The target is a bacterial CRM domain-containing protein: MPLTGKQRRHLRALGHHLEPVVIVGQAGVTEGVIAAIEQALQDHELIKVKINEGPETRQEAAARIAEGAQAELAQLLGRTALVFKKRKKDSKFEKF

The starting binder is an antibody Fv: VH: QVQLVQSGAEVKKPGASVKVSCKASGYTFTSYTINWVRQATGQGLEWMGWINIQVDVTGYAQKFQGRVTMTRNTSISTAYMELSSLRSEDTAVYYCARPLGEARKRSFDYWGQGTTVTVSS VL: QSVLTQPPSVSAAPGQKVTISCSGSSSNIGRYYVSWYQQLPGTAPKLLIYDDDKRPSGIPDRFSGSKSGTSATLGITGLQTGDEADYYCGTNDDSLNNAGVFGGGTKLTVL

The two are predicted to dock like this:
Amino acid sequence: MPLTGKQRRHLRALGHHLEPVVIVGQAGVTEGVIAAIEQALQDHELIKVKINEGPETRQEAAARIAEGAQAELAQLLGRTALVFKKRKKDSKFEKF
Amino acid sequence: QVQLVQSGAEVKKPGASVKVSCKASGYTFTSYTINWVRQATGQGLEWMGWINIQVDVTGYAQKFQGRVTMTRNTSISTAYMELSSLRSEDTAVYYCARPLGEARKRSFDYWGQGTTVTVSS
Amino acid sequence: QSVLTQPPSVSAAPGQKVTISCSGSSSNIGRYYVSWYQQLPGTAPKLLIYDDDKRPSGIPDRFSGSKSGTSATLGITGLQTGDEADYYCGTNDDSLNNAGVFGGGTKLTVL
């Protein structure tokens, strides 16, 4: 099920104070970047990704992140993507 | 209600191209990807790739790199898959499919009815 | 050869239970959620199970999914003649750059 508008607003509120934990550099959204994002999502479920200037637009990079990590894009604000993936076990978002 | 309605059957000669359309209705077309899956007669399902409708970004299975192009026209809620340099082994039913959501991009809850493409000399 | 291995066929009588296996590896089933599809003759596939063990709305609870390690299993109880179909497992494969992958399919015959 895609995120509802209420769920997205909730995640954006939670994400407002987060610092980016993964950076997409000048090489763009690489397999290494996706692996880092997958690990960060497993650790935190909700993360910020900084998308520096590179070969992709911010929208293209965000789409490749969401697809590659099999995750939800909760917000794309400027060059910062708020990315969400609920853990299968011990999720903080089981009933949000 | 969600529907994906595909274009009609095609008969092609080897070396030609085919472009299959998939018209979506009943949901916000730009909010979901469209994936393409084919099935040769009596065979299993084979994933071909995806297109992000909102930003026109694609990812293709390596087998089809260089021969497949996935596009869309958001004003008419239609996705397209074009396969070039057709061979007899490309004879198959081609499906478009919509995933459950962004986190479940390989779990397809709605499928088009399928488009039969026959490649013969 | 499919990356995910399913038995080519299974059969059972009406009212009985059947299981269909899907064997993969740490690069696919061991890492990603598994889905199952039913394909009735002449029709498009229909999603039966997602996220390893969840049913979409409208799928009866006699269809169930489970996963252990790198193998997934579809269970069908109370078999009906209308269940006669091909069944496919599907997931991602990291070694194929997160491509979608399907099992080769299992034909279920209800005898």

The site spans two helical stretches of the target, E31 to E38 and Q59 to G68, then the loop and strand from Q70 to L76, with P2 and K88 on other loops. It is rich in glutamates. Binder residues are marked heavy-chain or light-chain, and numbering runs sequentially along each chain, not by an antibody scheme. All structures and outcomes here are computed predictions, not measurements. Each step is compared with the reference, the best design so far.

Is heavy-chain K105G predicted to gain binding? No, it loses a great deal. In the reference, this CDR-H3 lysine lies against target A66, E67 and Q70, with a backbone hydrogen bond to Q70. The glycine variant cannot be placed reliably on the target, probably because it gives up that packing and loosens the loop.

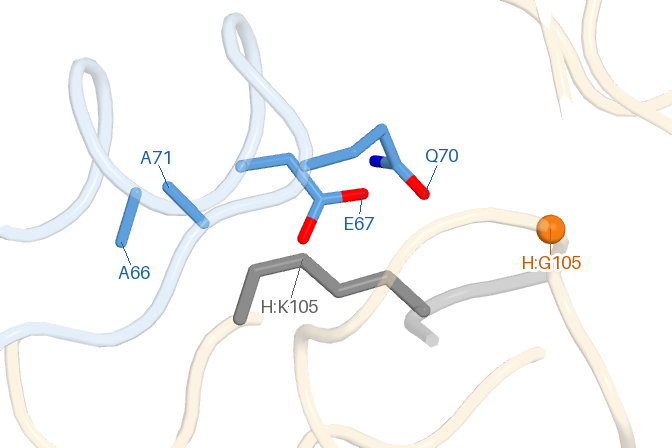
Heavy-chain K105G laid onto the reference pose, with the old side chain in gray, the new residue in orange and target A66, E67, Q70 and A71 in blue. Dashes in these pictures mark polar contacts in a single prediction; some don't hold up in repeat predictions, and the text doesn't count them.

What happens to predicted affinity with light-chain N97Q? It holds about steady, and the reference stays. Asparagine and glutamine both only graze target E31 from CDR-L3, so a longer amide seems to add little.

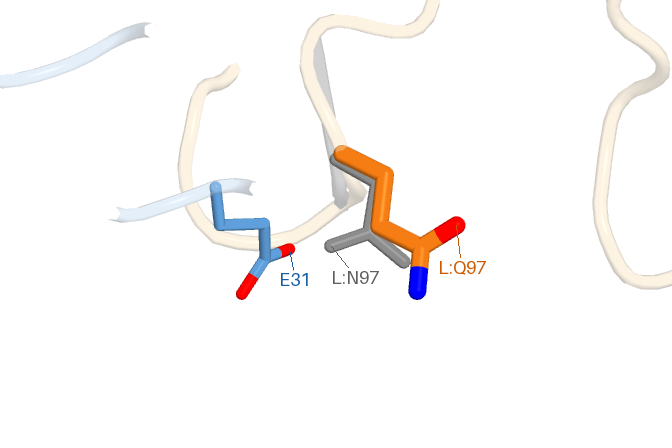
Light-chain N97Q beside target E31.

How does heavy-chain E102L with light-chain Y32N fare? It is predicted to fare far worse. The CDR-H3 glutamate rests against target E72, despite their like charges, and hydrogen-bonds to the backbone of L73. The CDR-L1 tyrosine hydrogen-bonds to target E38. With both replaced, no dependable complex emerges, and either change could be responsible.

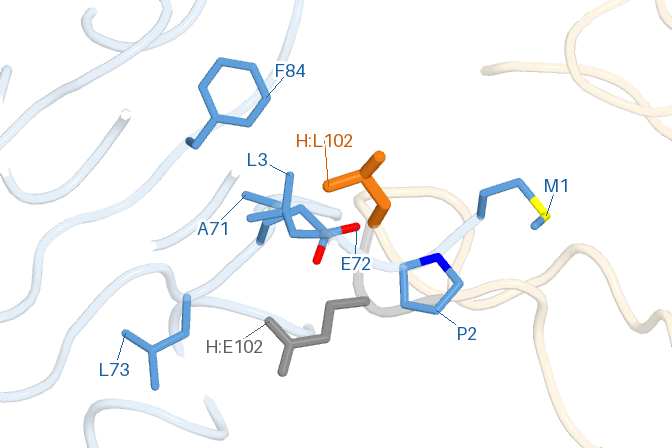
Heavy-chain E102L laid onto the reference pose, near target P2, E72 and L73.

Does heavy-chain W50F with heavy-chain V55T favor or disfavor binding? The pair strongly disfavors it in the prediction. In CDR-H2, the tryptophan packs against target E67 and hydrogen-bonds to it, while the valine meets target Q59. Phenylalanine offers a smaller ring and threonine a more polar surface, but the variant's placement is too uncertain to show which matters.

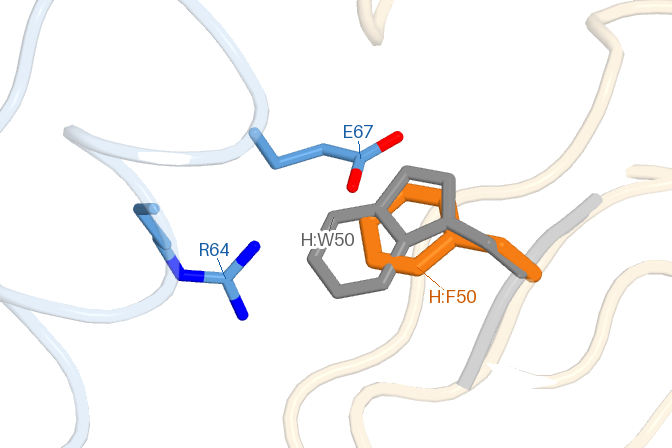
Heavy-chain W50F laid onto the reference pose, with target R64 and E67.

Is the variant with heavy-chain E102R and light-chain N97Y a stronger or weaker binder? It is predicted to be much weaker. An arginine near target E72 looks like a good charge match, and the light-chain asparagine only brushes target E31. Yet these two bulkier residues leave no trustworthy pose, so the contacts cannot explain the loss.

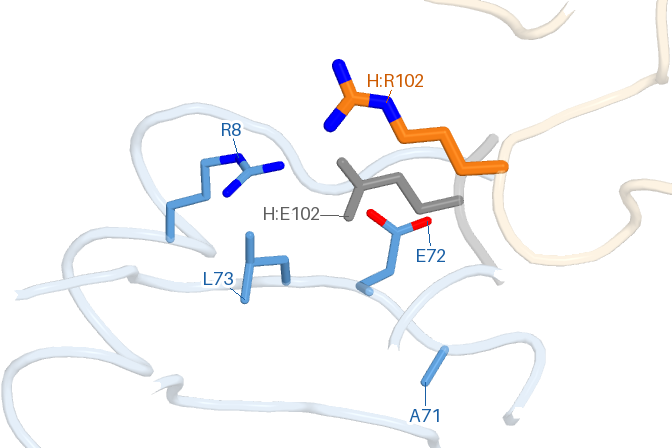
Heavy-chain E102R with target R8, E72 and L73.

Should heavy-chain E102A with light-chain Y32P count as a gain? No, it loses heavily in predicted binding, with no clear docking position. Alanine cannot make the glutamate's side-chain bond to target L73, and proline lacks the hydroxyl that reaches target E38. Proline may also distort CDR-L1, though these effects cannot be separated.

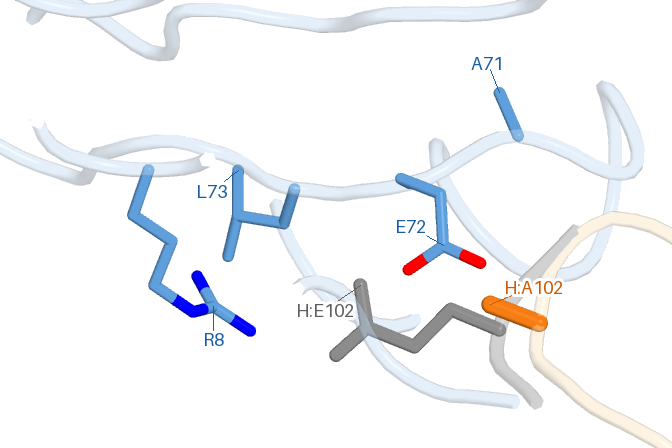
Heavy-chain E102A near target A71, E72 and L73.

What does heavy-chain E102T alone do to modeled affinity? It falls sharply, and the pose again becomes uncertain. Removing the like charge beside target E72 is evidently not enough. In this design, the glutamate may supply contacts or a loop shape that threonine cannot.

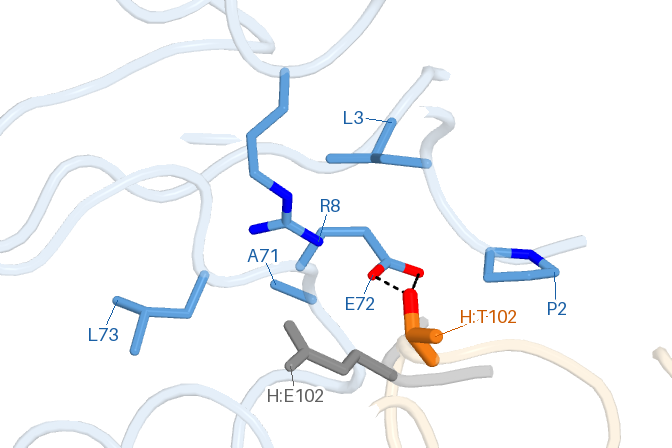
Heavy-chain E102T among target P2, R8, E72 and L73.

How does light-chain D94R compare with the reference? It fares far better in the prediction and becomes the new reference. The CDR-L3 aspartate sits close to target E38, negative against negative. Arginine forms salt bridges with both E31 and E38 and lies against A35, apparently turning repulsion into attraction along this acidic target helix.

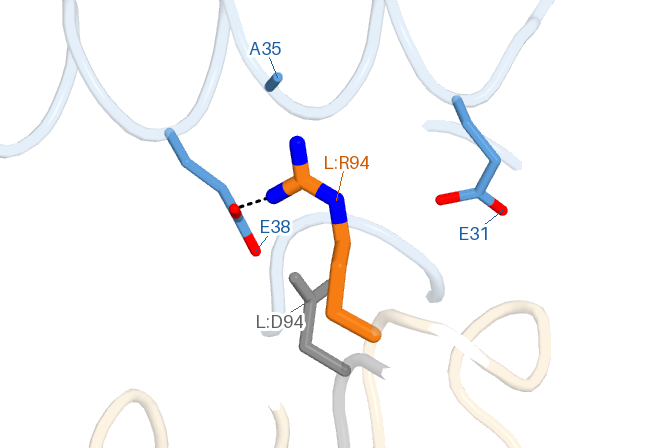
Light-chain D94R with target E31, A35 and E38.

Does light-chain R31I favor or disfavor binding? It is predicted to disfavor it. In the current reference, this CDR-L1 arginine also forms a salt bridge with target E38. The uncharged isoleucine finds no lasting contact, and the backbone hydrogen bond between light-chain D51 and target K88 disappears too.

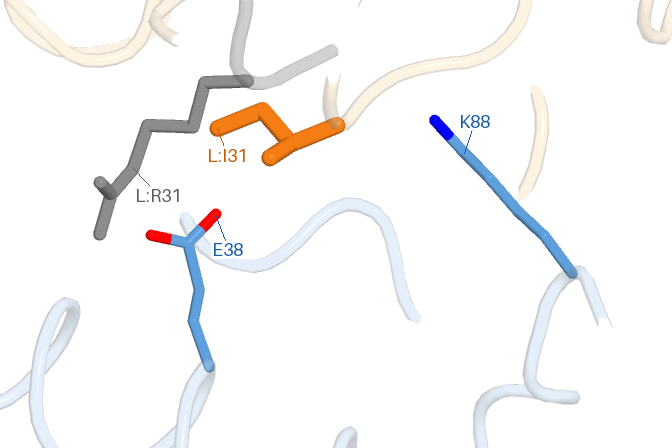
Light-chain R31I with target E38 and K88.

Does heavy-chain N52V with heavy-chain R106H make a stronger or weaker binder? A far weaker one, by prediction, with no reliable pose. The CDR-H2 asparagine only skims target A63, whereas the CDR-H3 arginine forms a salt bridge with target E67. The shorter, mostly neutral histidine is the likelier cause, but it is not tested alone.

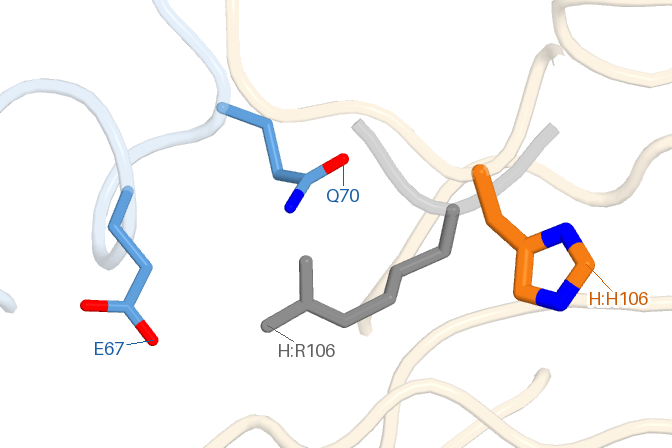
Heavy-chain R106H beside target E67 and Q70.

Is heavy-chain W50Y with heavy-chain V57H a gain-of-binding variant? No, the predicted loss is large. Tyrosine still leans on target E67, but histidine touches only R64, where valine touches both E60 and R64. Heavy-chain T58 and light-chain D51 lose their backbone hydrogen bonds to target R64 and K88, and light-chain R94 leaves target A35. Such scattered losses suggest that the whole binder shifts.

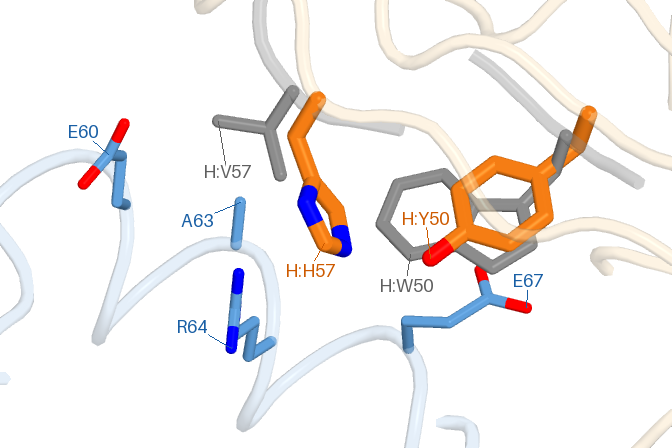
Heavy-chain V57H and W50Y with target E60, A63, R64 and E67.

What happens to computed affinity with heavy-chain V55F? It rises, and the change joins light-chain D94R in the reference. Phenylalanine keeps the valine's contact with target Q59 and also reaches L73. The larger ring probably helps by covering hydrophobic surface on the target's strand.

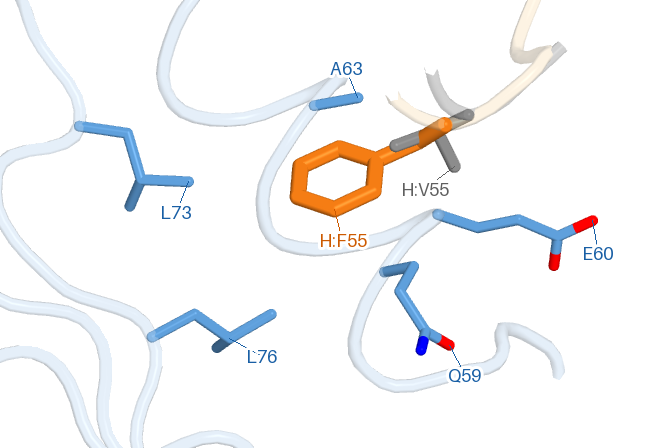
Heavy-chain V55F with target Q59, L73 and L76.

How does heavy-chain E102P with light-chain K54D fare? It is predicted to fare better, and both changes are carried forward. Proline gives up the glutamate's current backbone hydrogen bond to target E72 but nestles against both E72 and P2. In CDR-L2, aspartate forms a salt bridge with target K88, where lysine has no stable partner. Meanwhile, heavy-chain A103 loses its backbone bond to target E72, and light-chain D52 its bridge to K88.

Proline's rigidity may support CDR-H3 in a way that leucine, arginine, alanine and threonine do not. However, those are tested on the starting design, and neither change here can be credited alone.

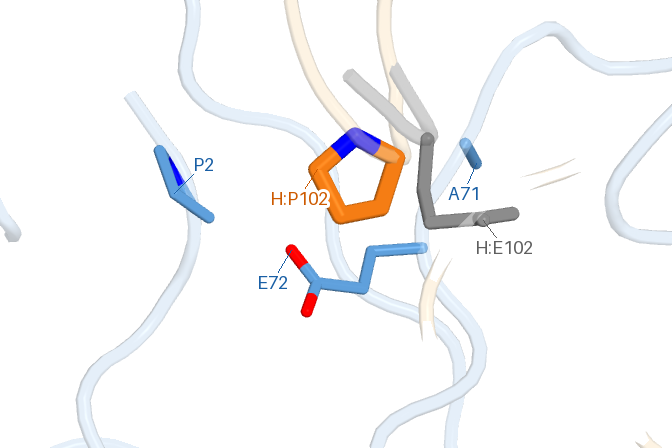
Heavy-chain E102P with target P2, A71 and E72.

Does heavy-chain V57L with light-chain Y32I favor or disfavor binding? It is expected to disfavor it strongly. Valine now fits against target E60, A63 and R64, while leucine keeps only E60. Isoleucine cannot replace the tyrosine's hydrogen bond to target E38. Heavy-chain N52 and T58 also lose their contacts with target A63 and R64, as does light-chain R94 with A35, suggesting a poorer fit along both helices.

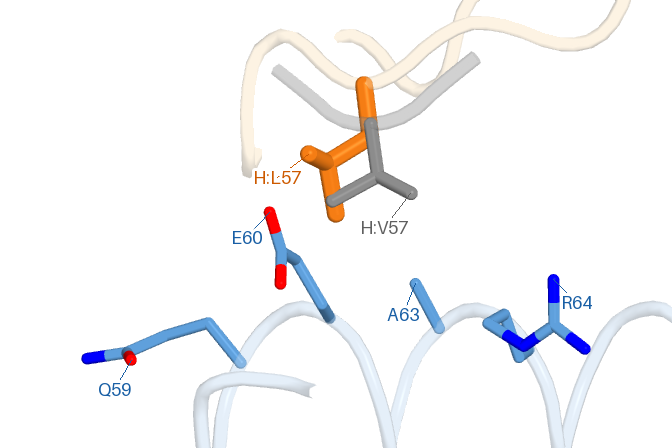
Heavy-chain V57L with target E60, A63 and R64.

Is the variant with light-chain D54W and R94H stronger or weaker? It is predicted to be weaker. Tryptophan rests on target K88 but cannot form the aspartate's salt bridge. Histidine hardly reaches target E31, giving up the arginine's bridges to E31 and E38 and its packing on A35. Lost charge pairing at either position could account for the drop.

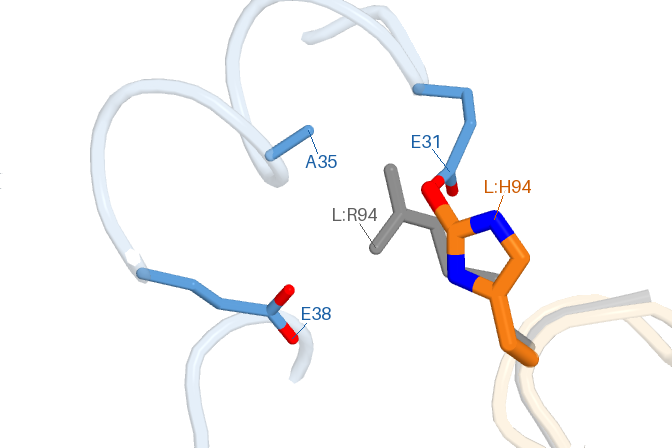
Light-chain R94H with target E31, A35 and E38.

The best design overall carries heavy-chain V55F and E102P with light-chain K54D and D94R. It has a confidently modeled interface and is predicted to bind far better than the start: VH: QVQLVQSGAEVKKPGASVKVSCKASGYTFTSYTINWVRQATGQGLEWMGWINIQFDVTGYAQKFQGRVTMTRNTSISTAYMELSSLRSEDTAVYYCARPLGPARKRSFDYWGQGTTVTVSS VL: QSVLTQPPSVSAAPGQKVTISCSGSSSNIGRYYVSWYQQLPGTAPKLLIYDDDDRPSGIPDRFSGSKSGTSATLGITGLQTGDEADYYCGTNDRSLNNAGVFGGGTKLTVL

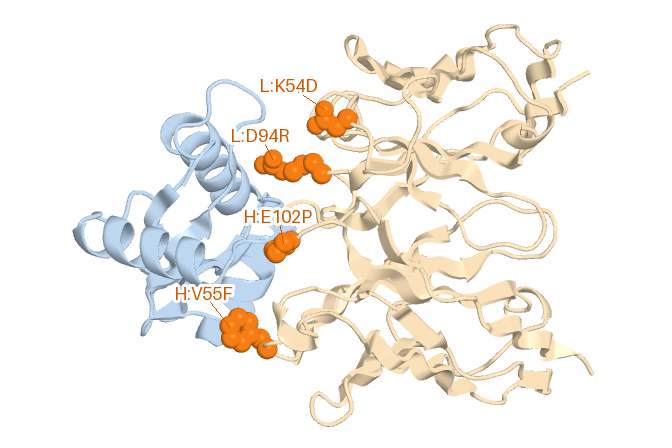
The whole final complex, with the target in pale blue, the binder in pale orange and the side chains that differ from the start as orange spheres.

What does this target want from a binder? The predictions favor matched charges: arginines at light-chain 94 and 31 for the acidic helix bearing E31 and E38, heavy-chain R106 for target E67, and light-chain aspartates at 53 and 54 for target K88. They also favor close packing, with a long lysine at heavy-chain 105 across target A66, E67 and Q70, and an aromatic ring at heavy-chain 55 against target Q59, L73 and L76.

On the evidence of paired changes only, they favor tryptophan at heavy-chain 50, a compact valine at heavy-chain 57, proline at heavy-chain 102 and a hydrogen-bonding tyrosine at light-chain 32. They argue against an acid facing target E38, glycine at heavy-chain 105, threonine at heavy-chain 102, and trading a salt bridge for a neutral side chain.